The target was a VOC family protein from Streptomyces.

Target sequence: MSDIEATATRFTSLGAQIVVAPTRVGALGHAAVALDPVGAPLSLWQPGTHTGMRLAHEPGTFAGISLLTDHPEHAAAFYRPALHWSSNPEHTEFRLPDDSTAVTGPPPGEPTAQRSLWLISFASNSPEADARRARQLGATEVRQDADGDMVLRDPTGALFGLSRHRAPSRY

Starting minibinder sequence: MLVFRKIIDGKVHVVLLQDGRLFQAILDERTGVLYISSSESVSDPEELRRIFERIKRLLDEAFGEES

This is the structural model for those sequences.
């Protein structure tokens, strides 16, 4: 049994819905698609035997992922056994097995929109300045957190985040 | 259709544009998780399946060589 098939089985036993069973994606590997128990879509990924071929690296643009949901405690109860994540008592963040962090937050405020989703965020030295630039290009601001992190909607309607970049050292 | 691929901090970042809609995906090879963001609400499993099939078709065309 492959790792992705074992994970998909574990997802189902823990209350997720497997929407697409593991299937090959080109030469890149295998993917499956799930809805977690709070309704956030995500996909499982198992790389092929030639992982990383023809891929380019561009540092400094990805800041992280956030789960926007009304039910962070329910999500924590799922991701802890399903993916071996941990969460703080307030359920405001997850720690992944590689020591990276994913944070939680409220839904983006679209009353008829998806209540749970994973948000992709990009690093910014000045989220306010980058948001102003994005608005000039047709994006709209959805919200700004107290820490200065922002959620925006691009002209096509896709949500993305801007997070303040806190590099350990520029030197 | 626009297919864009980068490695950011060891994760594969894919951006797709189809019929005026943006789809973003990050493939985390170490944890085995792919994160999907879309301009559409995707709580409906049938709609989510159709979106994935569209993304898969585009990825198959862009990276479809067998090793």

Every structure and effect described here was computed, and none was measured in a laboratory.

In the first round, the binder swaps S43L, in a loop, and L48E, in the helix, were predicted to destabilize the complex. Neither this variant nor the starting design could be placed reliably on the target, so no contact explained the difference. The starting design remained the current lead.

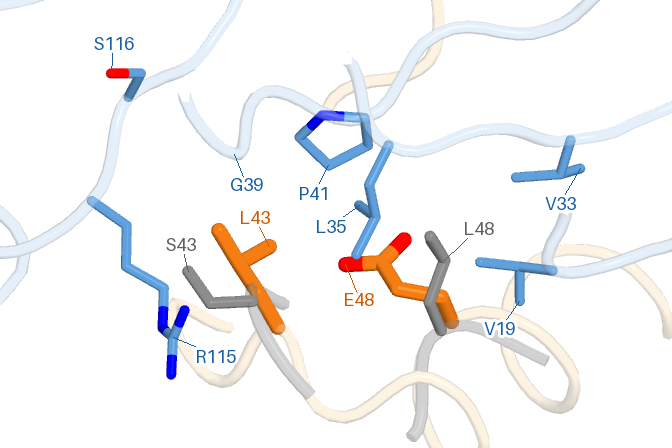
Binder swaps S43L and L48E near target V19, V33, L35, P41 and S116, with old side chains in gray, new ones in orange and target residues in blue. Throughout, dashed lines are the polar contacts of just the one model drawn; the text goes by what most predictions agree on, which may be fewer bonds.

Round two paired L22R with L34V and was predicted to stabilize the complex greatly. A defined binding mode emerged. On the binder's third strand, R22 formed a salt bridge with target D154 and lay against T156. On its fourth, V34 rested on target S43 and made a backbone hydrogen bond to it. Arginine complements an acidic neighbor and valine favors strands, so either could have helped. Both were carried into the current lead.

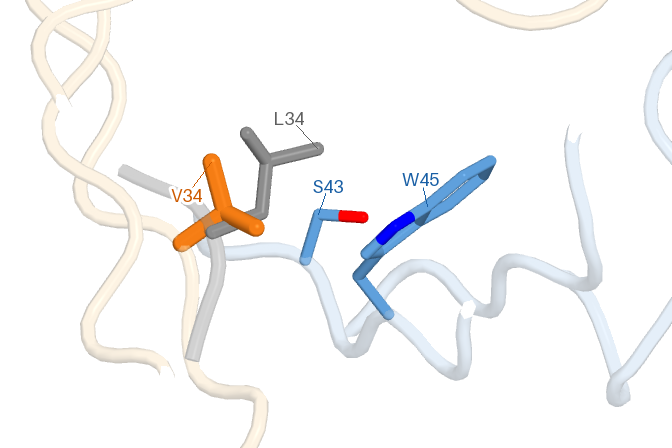
Binder swap L34V with target S43 and W45.

I8E, on the first strand, was also predicted to stabilize the complex. The isoleucine had made no lasting contact, and the glutamate only grazed target F62. Nearby, however, binder R5 settled against target E58 and binder K6 gained a backbone hydrogen bond to it, while binder R22 gained a hydrogen bond involving the backbone at target T156. The benefit may have come from better seating of the strand. The swap was kept.

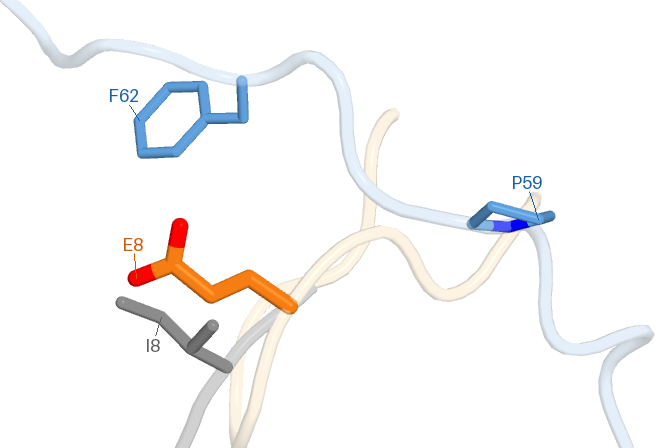
Binder swap I8E with target P59 and F62.

For R21Y with R22Y, the prediction was a sharp destabilization. Binder position 21 lost its faint touch on target T156, and Y22 merely brushed D154 and T156, without the arginine's salt bridge or hydrogen bond. Backbone bonds from binder K6 and I36 to target E58 and P41 also disappeared. Tyrosine has no positive charge to offer an aspartate, a plausible cause, although the swaps were not separated. Both were discarded.

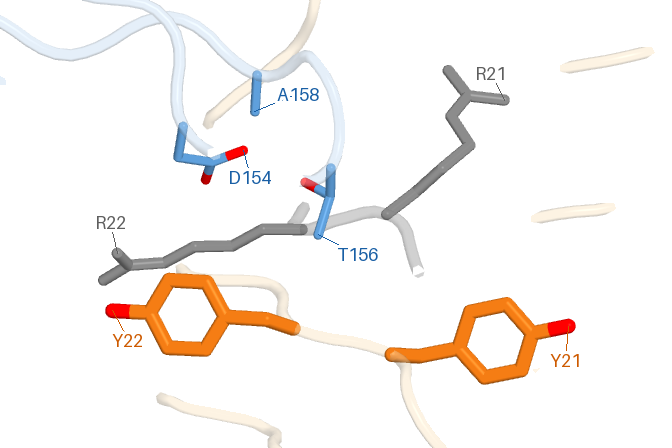
Binder swaps R21Y and R22Y with target D154, T156 and A158.

Round five, F52W with G64R, left predicted stability about the same. From the binder's helix, F52 had covered target V20, T23, A31 and V33, and tryptophan covered much the same patch, exchanging T23 for V25. In the loop beyond, R64 lost the glycine's marginal contact with target G26 and A27. The largely nonpolar patch appeared to accept a bigger ring, but the current lead stood.

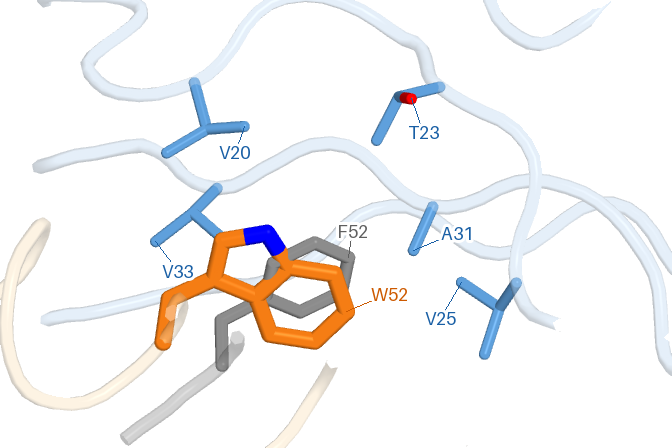
Binder swap F52W with target V20, T23, V25, A31 and V33.

K6E and F52I together were predicted to destabilize the complex. Binder E6 preserved the lysine's backbone hydrogen bonds to target A56 and E58, stayed against H57 and added L55. Binder I52 reached target V20 and V33 but no longer T23 or A31. Poorer coverage by the smaller side chain may have been responsible, as may a negative charge placed near target E58. Neither swap was kept.

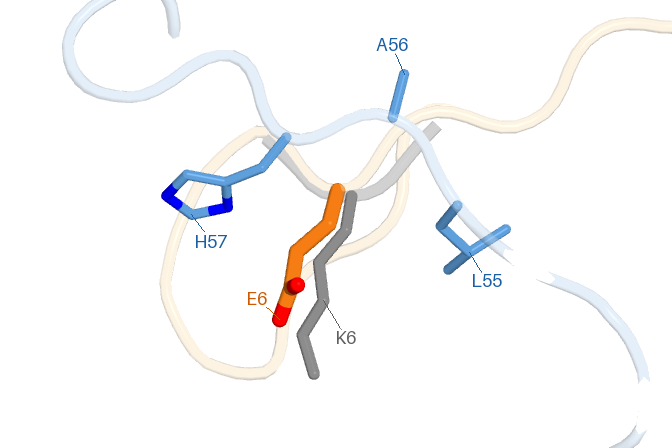
Binder swap K6E with target L55, A56 and H57.

The next round, H13F with I26L, was predicted to stabilize the complex. On the second strand, binder H13 had touched target F122, whereas phenylalanine reached both F122 and I120. On the third, L26 retained target F62 and I120 but gave up I65. Binder Q24 gained a hydrogen bond to the backbone of target L159, while binder K11 lost a salt bridge to target D98. A less polar ring probably suited these hydrophobic neighbors, though the credit belonged to the pair. This design became the current lead.

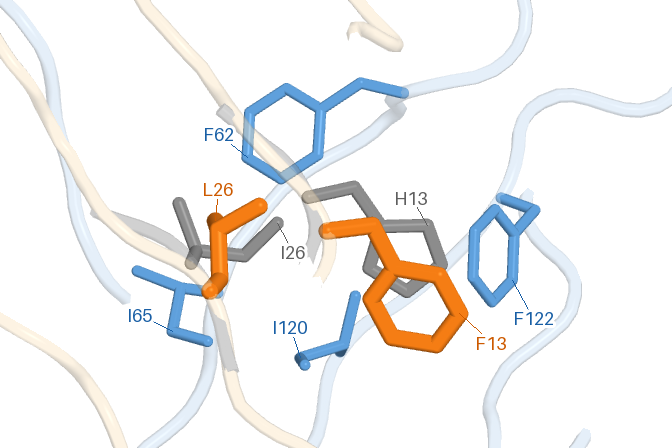
Binder swaps H13F and I26L with target F62, I65, I120 and F122.

E65R made no appreciable difference to predicted stability. The glutamate, near the binder's C terminus, had leaned on target R24, and the arginine found no steady partner. That peripheral contact seemed dispensable, and the current lead was unchanged.

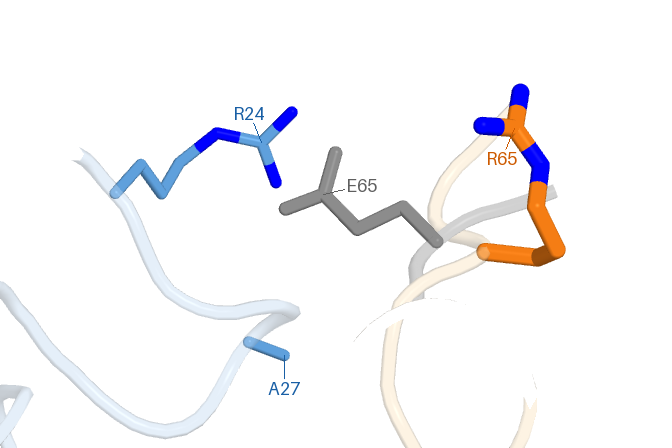
Binder swap E65R with target R24 and A27.

In round nine, K6R and V33H were predicted to destabilize the complex severely. Binder R6 touched target L55 but lost H57 and the backbone bonds to A56 and E58. Binder H33, on the fourth strand, still met target L83, as valine had. Binder F4 and V12 came away from target L55. Because arginine preserves lysine's charge, the trouble may have been its shape, or a bulkier, more polar residue at position 33. The pair was dropped.

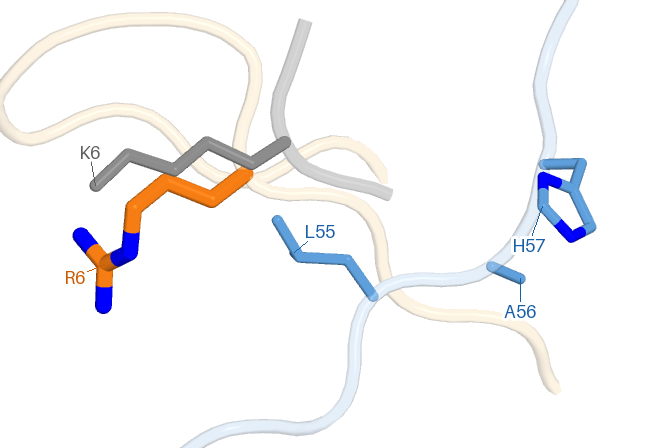
Binder swap K6R with target L55, A56 and H57.

With L59M, predicted stability was essentially unaltered. This helix leucine had contacted target V25 and L28, and methionine held only V25. A flexible hydrophobic side chain of similar size was apparently adequate, but it did not displace the current lead.

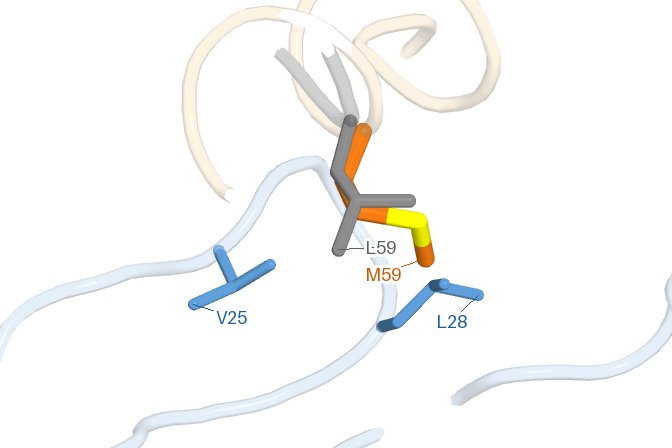
Binder swap L59M with target V25 and L28.

Combining K11S with F63L was predicted to destabilize the complex. On the second strand, serine lost the contact that binder K11 had made with target F62, and binder E8 lost F62 too. At the end of the helix, L63 stayed against target L28 but lacked the phenylalanine's backbone bond to A27. The bond between binder I36 and target P41 also went. Smaller side chains may have loosened either site, and neither was retained.

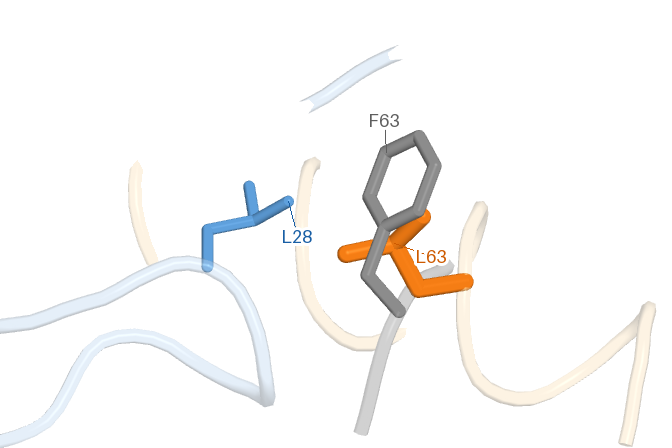
Binder swap F63L with target L28.

V33Y alone produced a large predicted destabilization. Binder V33 had nestled against target L83, but tyrosine made no lasting contact. The first strand suffered as well: binder F4 left target L55, binder R5 lost its salt bridge to target E58, and binder K6 left target H57. Together with the earlier histidine variant, this suggested that a ring at position 33 shifted the binder's sheet. Valine stayed.

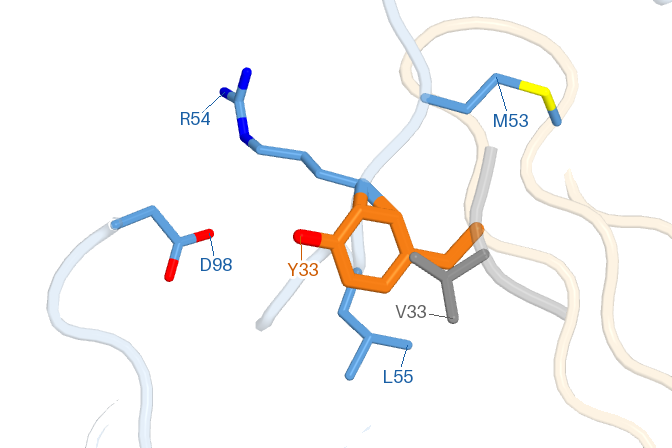
Binder swap V33Y with target M53, R54, L55 and D98, showing the old binder overlaid on the new pose.

Round thirteen introduced I7A and V12L, which were predicted to make the complex less stable. Binder A7 still touched target F62, though with less nonpolar surface to offer, and binder L12 only skimmed target L55, where valine had sat firmly. Binder K6 lost its backbone bond to target A56. Both swaps removed a beta-branched residue from a strand, which may have weakened this edge of the sheet. They were set aside.

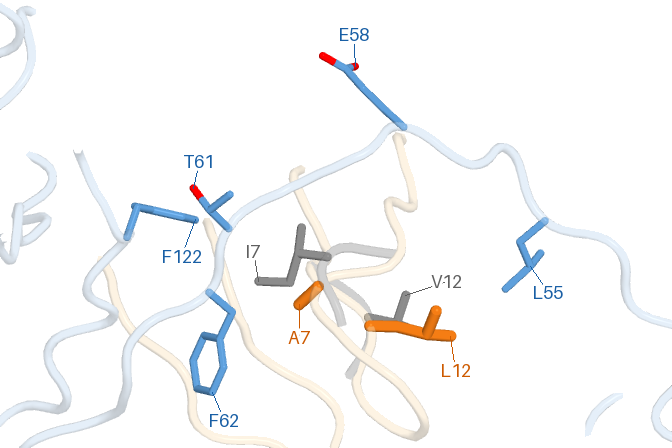
Binder swaps I7A and V12L with target L55, E58, T61, F62 and F122.

A strong destabilization was predicted for K11P. As with serine, binder positions 11 and 8 both lost target F62, and binder I36 lost its backbone bond to target P41. Binder F13 also left target F122. Both replacements lacked lysine's long aliphatic stem, and proline, with its constrained backbone and missing amide hydrogen, may additionally have distorted the strand. Lysine was retained.

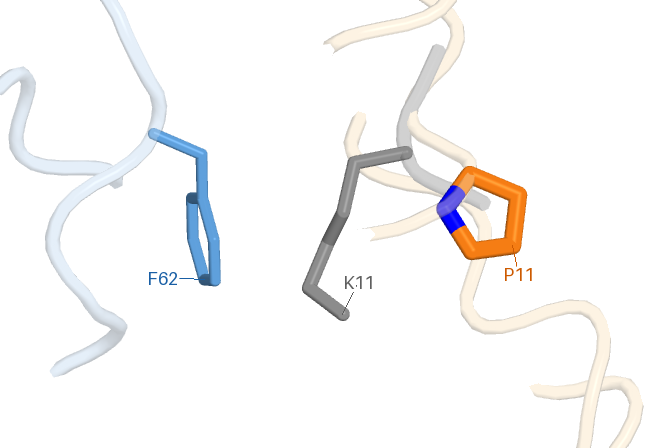
Binder swap K11P with target F62.

F13Y was predicted to be about neutral for the complex. The binder's tyrosine met target I120 and F122 just as phenylalanine had, so the added hydroxyl seemed to bring neither cost nor benefit. The current lead kept F13.

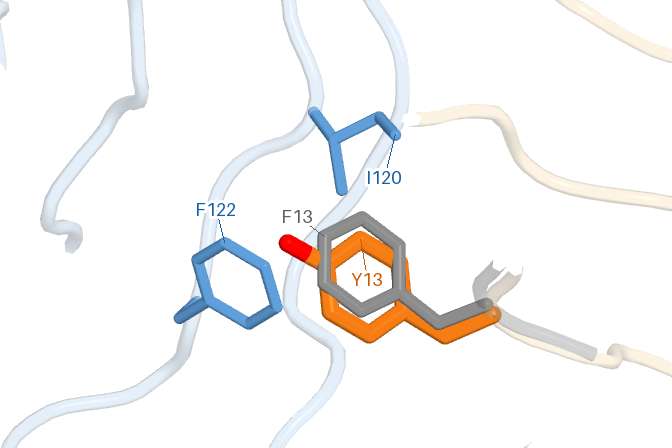
Binder swap F13Y with target I120 and F122.

The helix swaps R49H and F52Q were predicted to destabilize the complex markedly. Binder R49 had lain across target V19 and V20 and hydrogen bonded to the V19 backbone, whereas histidine kept only V20. Binder Q52 retained only target V33 from the phenylalanine's patch. Farther along, binder K56 and F63 lost hydrogen bonds to the backbone of target R24 and A27. A shorter residue at 49 and a polar one at 52 probably left the helix poorly seated, though their shares were unknown. Neither was adopted.

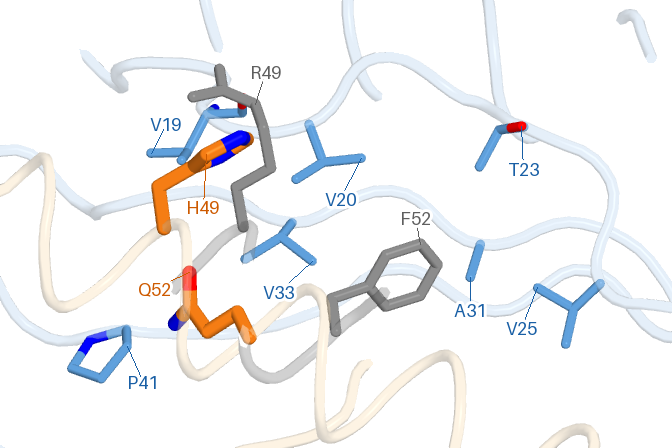
Binder swaps R49H and F52Q with target V19, V20, T23, V25, A31 and V33.

I36V with L59W brought a steep predicted loss of stability. On the fourth strand, binder V36 preserved the isoleucine's contacts with target P41 and L42, including the backbone bond to P41. Binder W59 kept target L28 but traded V25 for W45 and M53, while binder K56 and D60 lost hydrogen bonds to the backbone of target R24 and G26. Since methionine had been tolerated at 59, the bulky indole may have displaced the helix, although I36V could not be excluded. Both swaps were discarded.

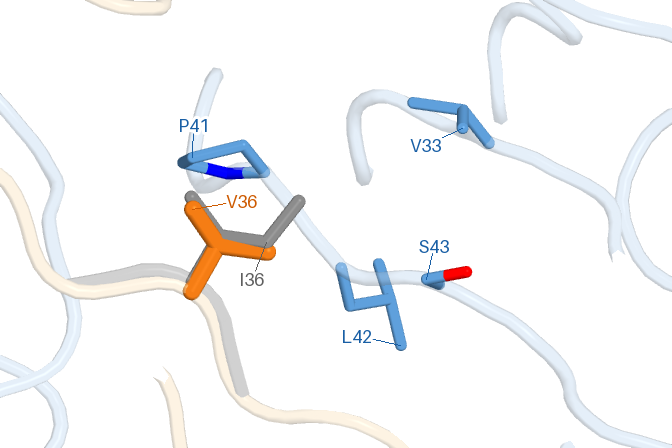
Binder swap I36V with target V33, P41, L42 and S43.

The best design was therefore the one from round seven, carrying I8E, H13F, L22R, I26L and L34V. It had a confidently modelled interface and was predicted to form a far more stable complex than the starting design.

Final sequence: MLVFRKIEDGKVFVVLLQDGRRFQALLDERTGVVYISSSESVSDPEELRRIFERIKRLLDEAFGEES

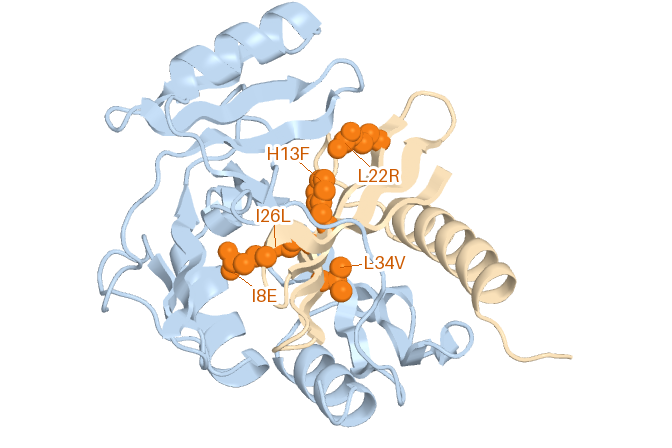
The final complex, with the target in pale blue, the binder in pale orange and side chains that differ from the start as orange spheres.

Overall, the predictions favored a binder that paired its strands with the target's backbone: binder K6 with target A56 and E58, and binder G32, V34 and I36 with target W45, S43 and P41. Around these bonds, they favored phenylalanine or tyrosine at binder 13 against target I120 and F122, leucine at binder 26 against target F62 and I120, and a compact valine at binder 33 against target L83. The preferred design also kept beta-branched residues at binder 7 and 12 and lysine at 11, with binder R22 and R5 opposite target D154 and E58.

Along the binder's helix, the predictions favored a long arginine at 49 reaching target V19, a large aromatic at 52 over target V20, A31 and V33, leucine or methionine at 59 beside target V25, and phenylalanine at 63 against target L28. The clearest things to avoid, each tested alone, were tyrosine at binder 33 and proline at binder 11. Paired swaps argued more tentatively against removing the charge at binder 22, replacing lysine at 6, using a smaller or polar residue at 52, and adding bulk at 59.